A tyrosine on a helix, offering both an aromatic ring and a hydroxyl group, marks the site studied here. The target is a zinc- or iron-chelating protein from Cytophagales, possibly just one domain of it, and the binder is a 115-residue nanobody. All structures here are computer models, and every effect on binding is predicted from them rather than measured.

Target sequence: MRQYLHHNDFGCISRCPSGCCLHLYFGNVALCLKADELTEWRRMTARLYQQHAPRLMDPAARCITIPSPVSCQAFVFTLEEVFLLHDLLMSANLLLEAELILAGGATQ

Starting nanobody: EVQLVESGGGLVQTGDSLRLSCAASGSTFGIFSMAWFRQAPGKQRELVARVDPYGITNYADFAKVRFTISRDTAKQTVYLQMSSLRPEDTAVYYCAVTKRLRKYWGQGTQVTVSS

Folding the sequences together gives this model.
Amino acid sequence: MRQYLHHNDFGCISRCPSGCCLHLYFGNVALCLKADELTEWRRMTARLYQQHAPRLMDPAARCITIPSPVSCQAFVFTLEEVFLLHDLLMSANLLLEAELILAGGATQ
Amino acid sequence: EVQLVESGGGLVQTGDSLRLSCAASGSTFGIFSMAWFRQAPGKQRELVARVDPYGITNYADFAKVRFTISRDTAKQTVYLQMSSLRPEDTAVYYCAVTKRLRKYWGQGTQVTVSS
């Protein structure tokens, strides 16, 4: 059974039932993200937002490119989509960090 | 389902200052961008300024020096402080917001700057 960590107006993020990765969903796309990939995407989306937000006069312009795991393919987002994508990734990271703290506290 | 009400327009003289307000009501959770546009008679509607949820702003070139946009997130209200007004600033000023990847518009408020 899929366990959701967070959702918003753009997509959602959940655990893999086997526990090996997270599933990030948006539109008709599903990505499997391991812990290091979650960190990379979280930092990348924050960086892209900070880079584009003060320069991009039309936040609805679909012009922000993120490489996909598939060669010769990229995702192209708007500024609001990058904001919402980062929201999913940040919320999932915070929940996972809280769980580790609670598990570590319980065992110590 | 978002309703926008502009206020603060009117007739002023060249060199005056004016502060426009726009309050969003209804389903206001998730508002991303709040902005001001203007439309002079016979011209296309143009962006004046916008502000995002983090307070990051963008201004059209004509507005960068003389106009300041700000946002009160608790009230979901956006302001446009206009100074050193000129006759060419005469236009209907429109509030706009973006929510759920959609744009919503107010009815507009008239600003008239006399010589």

Numbering runs sequentially along each chain, without an antibody scheme. That tyrosine is the target's Y49, which shares a helical surface with L79, E80 and F83. The site also takes in the stretch from A53 to P59 and a loop bearing D9 and F10. Each mutant is compared with the parent sequence, meaning the best design so far.

Q: How would you describe the impact of F32Y, in CDR1, on binding?

A: Strongly negative, by prediction. The binder's F32 rests against the target's Y49, L79, E80 and F83, whereas the mutant cannot be placed reliably on the target. Tyrosine adds only a hydroxyl, which may be awkward in this largely nonpolar spot, but without a dependable model that is a guess.

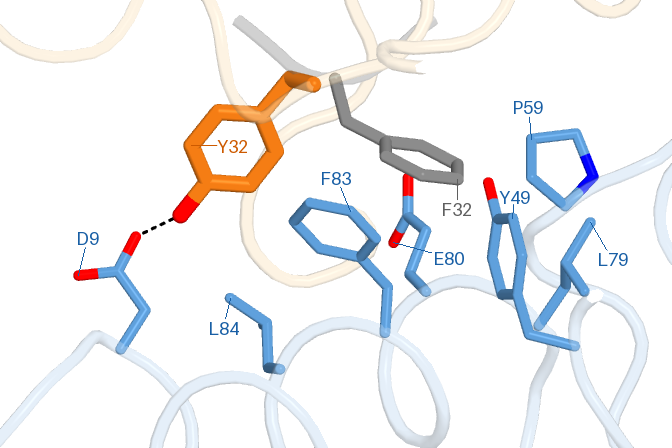
F32Y with the old side chain in gray, the new one in orange and target residues, including Y49, L79, E80 and F83, in blue. These views use one predicted model apiece and draw its polar contacts as dashes; the description keeps to bonds found in a majority of the models.

Q: Rank R100S, in CDR3, against the parent sequence: which binds the target more strongly?

A: The mutant is predicted to be stronger. The binder's R100 forms a salt bridge with the target's D9, while serine stays against D9 and hydrogen-bonds to it. A short side chain may make a polar link at less cost than immobilizing a long, flexible arginine. R100S joins the parent sequence.

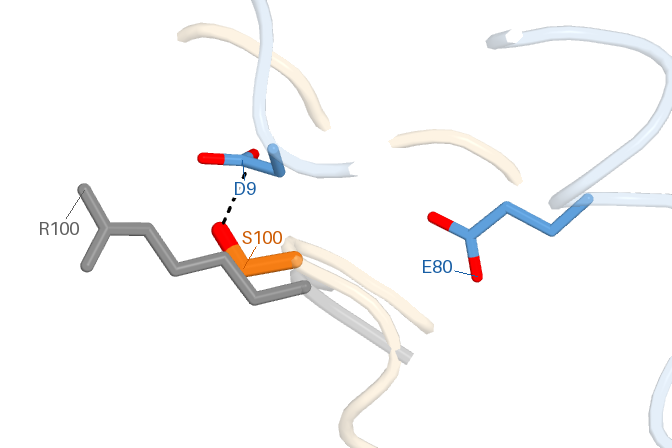
R100S with the target's D9 and E80.

Q: With S100 in place, is the F32Y mutant predicted to bind more strongly?

A: No, it is predicted to bind more weakly. Y32 hydrogen-bonds to the target's Y49 and keeps touching Y49, E80 and F83, but trades L79 for P59. The binder's R50 gains a hydrogen bond to the target's M57 backbone, while the backbone of its L101 loses one to E80. The new bonds apparently do not repay the shift in packing, and F32 stays.

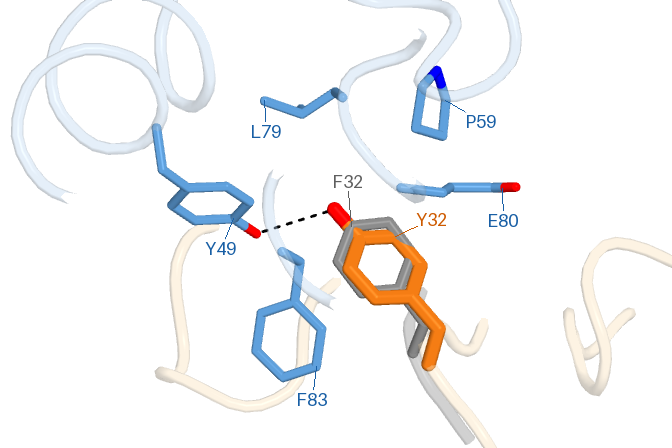
F32Y among the target's Y49, P59, L79, E80 and F83.

Q: What impact does Y54G, in CDR2, have on binding?

A: Negative, according to the models. The binder's Y54 lies against the target's Y49 and F83, and glycine makes no lasting contact. Elsewhere, the binder's N58 gains a hydrogen bond to the target's L56 backbone, and its K103 a salt bridge to the target's D58. These seem a poor exchange for a ring covering aromatic neighbours, so Y54 stays.

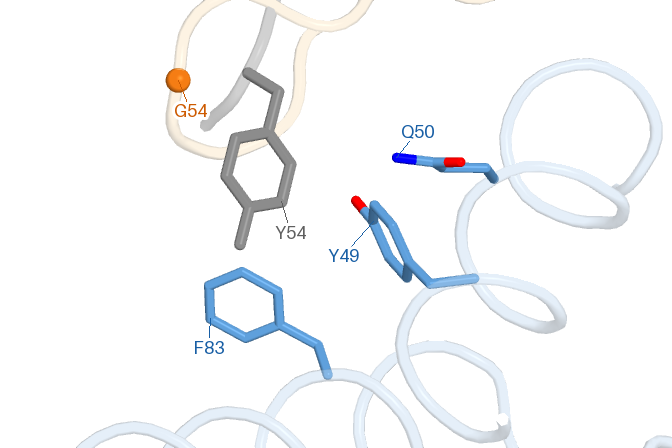
Y54G with the target's Y49, Q50 and F83.

Q: Rank Y59M, in CDR2, against the parent sequence: which is the stronger binder?

A: Neither; they are computed to be about equivalent. Tyrosine and methionine both merely graze the target's M57, so this edge position has little contact to lose. The binder's R50 picks up the hydrogen bond to the M57 backbone without evident benefit. The parent sequence is unchanged.

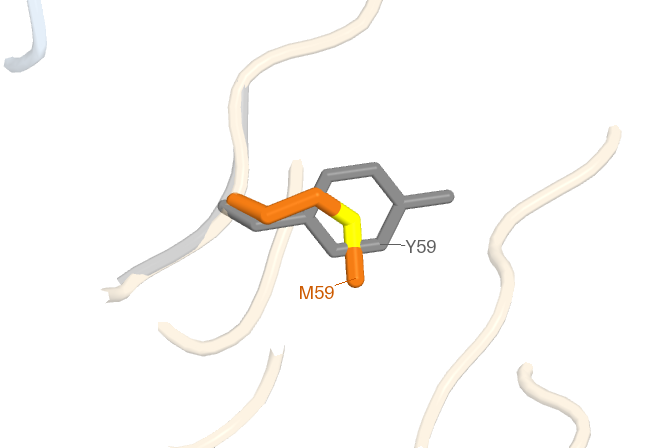
Y59M, with no target residue near enough to be drawn.

Q: Is the F32S mutant expected to bind the target more strongly?

A: No, weaker binding is predicted. Serine reaches only the target's F83, giving up Y49, L79 and E80. The binder's R50 switches its backbone partner from L56 to M57, and its L101 gains contact with E81 but loses the backbone hydrogen bond to E80. Serine is probably too small to fill the space, and F32 is kept.

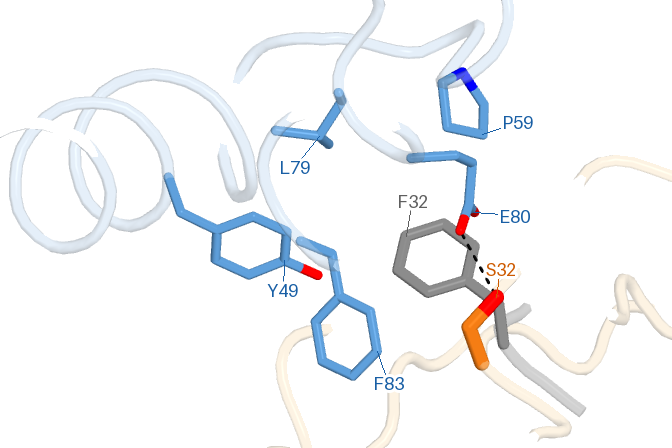
F32S with the target's Y49, P59, L79, E80 and F83.

Q: How would you describe the impact of N58D, in CDR2?

A: Severely negative, by prediction. The binder's N58 hydrogen-bonds to the backbone of the target's A53 and P54 and leans on M57, while the mutant yields no trustworthy complex. Asparagine's amide can donate hydrogen bonds to backbone carbonyls. Aspartate has nearly the same shape but cannot donate and brings a negative charge, which likely explains the loss. N58 stays.

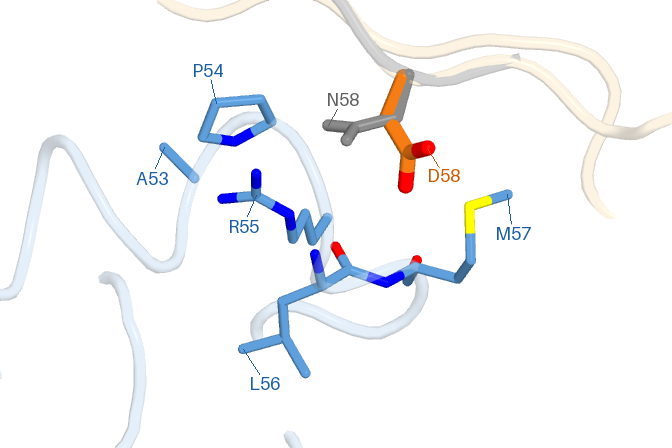
N58D, with the mutant laid onto the earlier design's pose beside the target's A53 to M57.

Q: Rank F29S, in CDR1, against the parent sequence: which binds more strongly?

A: The mutant comes out stronger in the models. Neither residue touches the target consistently. The binder's R50 gains its hydrogen bond to the M57 backbone, but that also appears in unimproved mutants, so the contacts do not explain the result. An indirect effect on the loop carrying F32 is possible. F29S is carried forward alongside R100S.

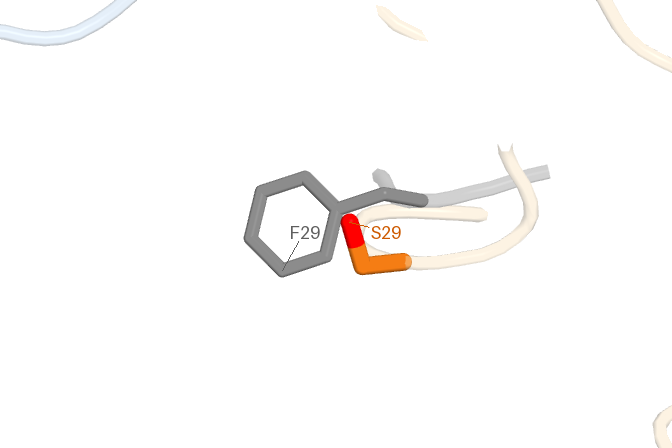
F29S, with no target residue within drawing range.

Q: With both S29 and S100 present, is F32Y predicted to bind more strongly?

A: No, its predicted binding is comparable. Y32 again hydrogen-bonds to the target's Y49 and swaps L79 for P59. This time the binder's L101 gains contact with E81, and no loss of its bond to E80 appears. The cost of the hydroxyl seems to depend on the surrounding sequence, though it brings no advantage in any of these backgrounds. F32 remains.

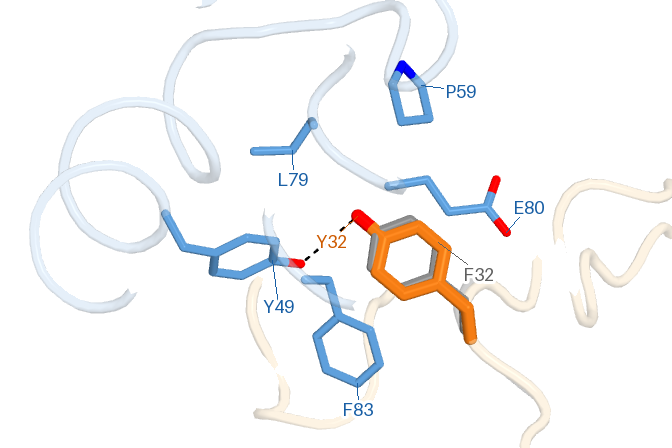
F32Y in the S29 background, with the target's Y49, P59, L79, E80 and F83.

Q: What is the impact of Y59D on binding?

A: Negative, as modelled. Aspartate only brushes the target's M57, just as tyrosine does. The binder's F32 even gains contact with the target's P59, and its S100 with F10, so the contacts leave the decline unexplained. Since methionine is tolerated, the charge or the loss of bulk may be responsible. Y59 is retained.

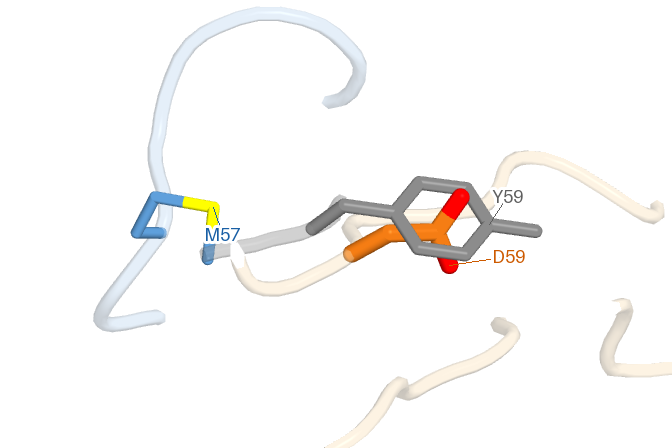
Y59D near the target's M57.

Q: Rank Y54G against the parent sequence now carrying S29: which binds more strongly?

A: The parent sequence, by a wide predicted margin. With the binder's Y54 ring gone from the target's Y49 and F83, no reliable binding arrangement emerges. Glycine also loosens the backbone, which may compound the lost packing. The substitution is dropped.

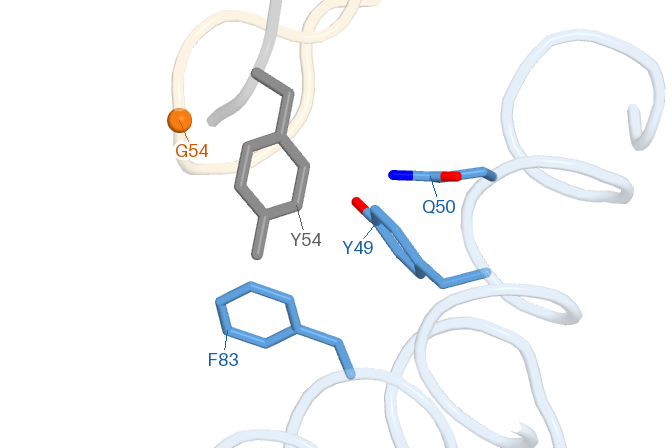
Y54G in the S29 background, with the target's Y49, Q50 and F83.

Q: Is the T98K mutant, altered in CDR3, predicted to bind more strongly?

A: No, it is modelled as comparable. The binder's T98 scarcely reaches the target's E80, whereas lysine forms a salt bridge with it. The attraction may be offset by the cost of stripping water from the charges and restraining the lysine. T98 stays.

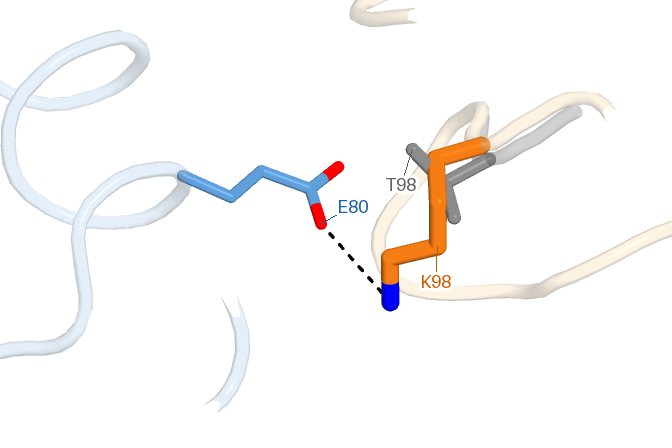
T98K beside the target's E80.

Q: How would you describe the impact of T98D?

A: Positive, by prediction. Aspartate puts a negative charge near the target's negative E80, which alone should be unfavourable. However, the backbone of the binder's S100 gains a hydrogen bond to E80, and its L101 gains contact with E81. Aspartate may settle CDR3 into a better-fitting shape, so the benefit is probably indirect. T98D enters the parent sequence.

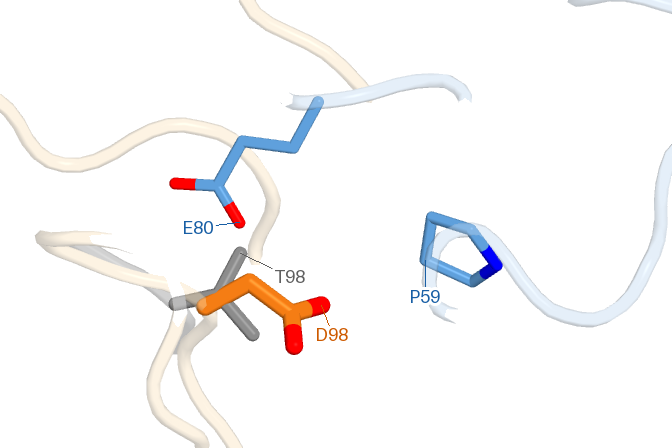
T98D with the target's P59 and E80.

Q: Rank P53M, in CDR2, against the parent sequence: which is stronger?

A: The parent sequence is expected to bind more strongly. Proline and methionine both touch the target's F83, but in the mutant the binder's D52 no longer rests against Y49. Proline's rigid ring may hold this turn so that its neighbours fit. P53 is kept.

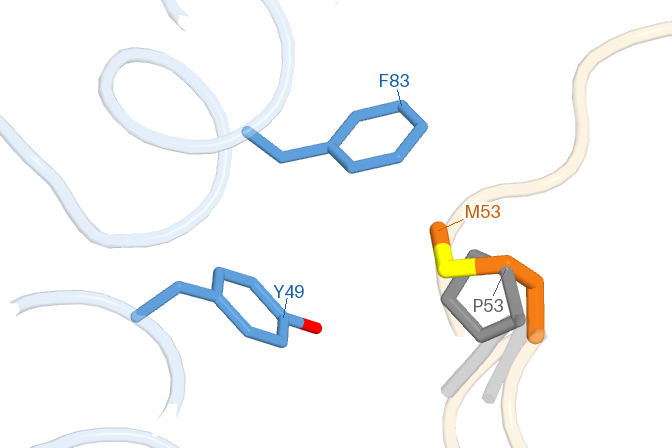
P53M with the target's Y49 and F83.

Q: With D98 in place, is Y54G predicted to bind more strongly?

A: No, the prediction is for weaker binding. Glycine again has no stable contact where the binder's Y54 meets the target's Y49 and F83. The size of the penalty varies with the background, but its consistent direction suggests that the ring itself matters. Y54 stays.

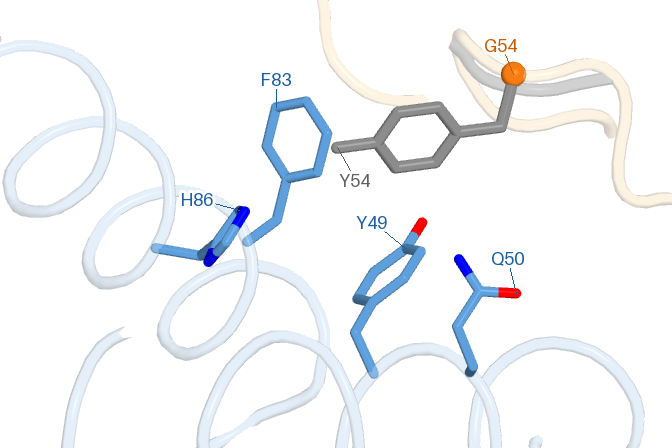
Y54G in the D98 background, with the target's Y49, Q50, F83 and H86.

Q: What impact does D52E, in CDR2, have on binding?

A: Strongly negative, according to the models. The binder's D52 both hydrogen-bonds to the target's Y49 and sits snugly against it, while glutamate keeps only the hydrogen bond. The charge is identical, so the extra methylene probably spoils a close fit. D52 is retained.

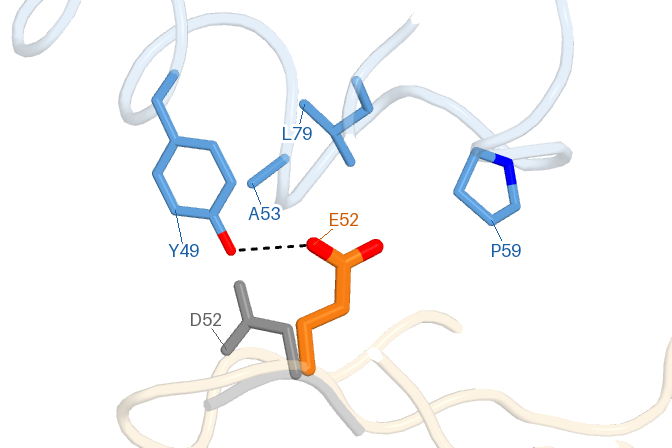
D52E with the target's Y49, A53, P59 and L79.

The best design combines F29S, T98D and R100S. It is predicted to bind far better than the starting nanobody, and its interface is modelled with confidence.

Final nanobody: EVQLVESGGGLVQTGDSLRLSCAASGSTSGIFSMAWFRQAPGKQRELVARVDPYGITNYADFAKVRFTISRDTAKQTVYLQMSSLRPEDTAVYYCAVDKSLRKYWGQGTQVTVSS

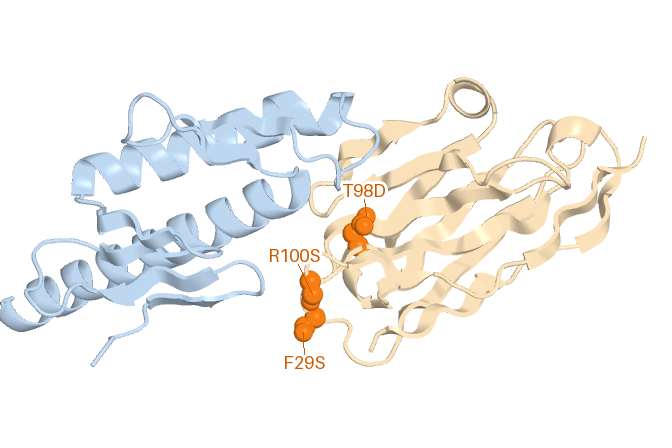
The final complex, with the target in pale blue, the binder in pale orange and side chains that differ from the start as orange spheres.

Against this target, the predictions favor covering Y49 and F83 with aromatic rings: phenylalanine at binder position 32, which also reaches L79 and E80, and tyrosine at 54. They favor a short aspartate at 52 bonding to Y49, a rigid proline at 53, and asparagine at 58 for the backbone of the target's A53 and P54. The binder's R50, I56 and L101 also contact the target, though no substitution tests them.

In CDR3, the models prefer a small polar serine at 100 facing the target's D9, and aspartate at 98 despite the nearby E80. Away from the contact surface, they prefer serine to phenylalanine at 29. They argue against shrinking binder residues 32 or 54, lengthening 52, replacing proline 53 with methionine, or placing aspartate at 58 or 59. An added hydrogen bond or salt bridge is no guarantee of a predicted gain here, and close fit appears to count for more.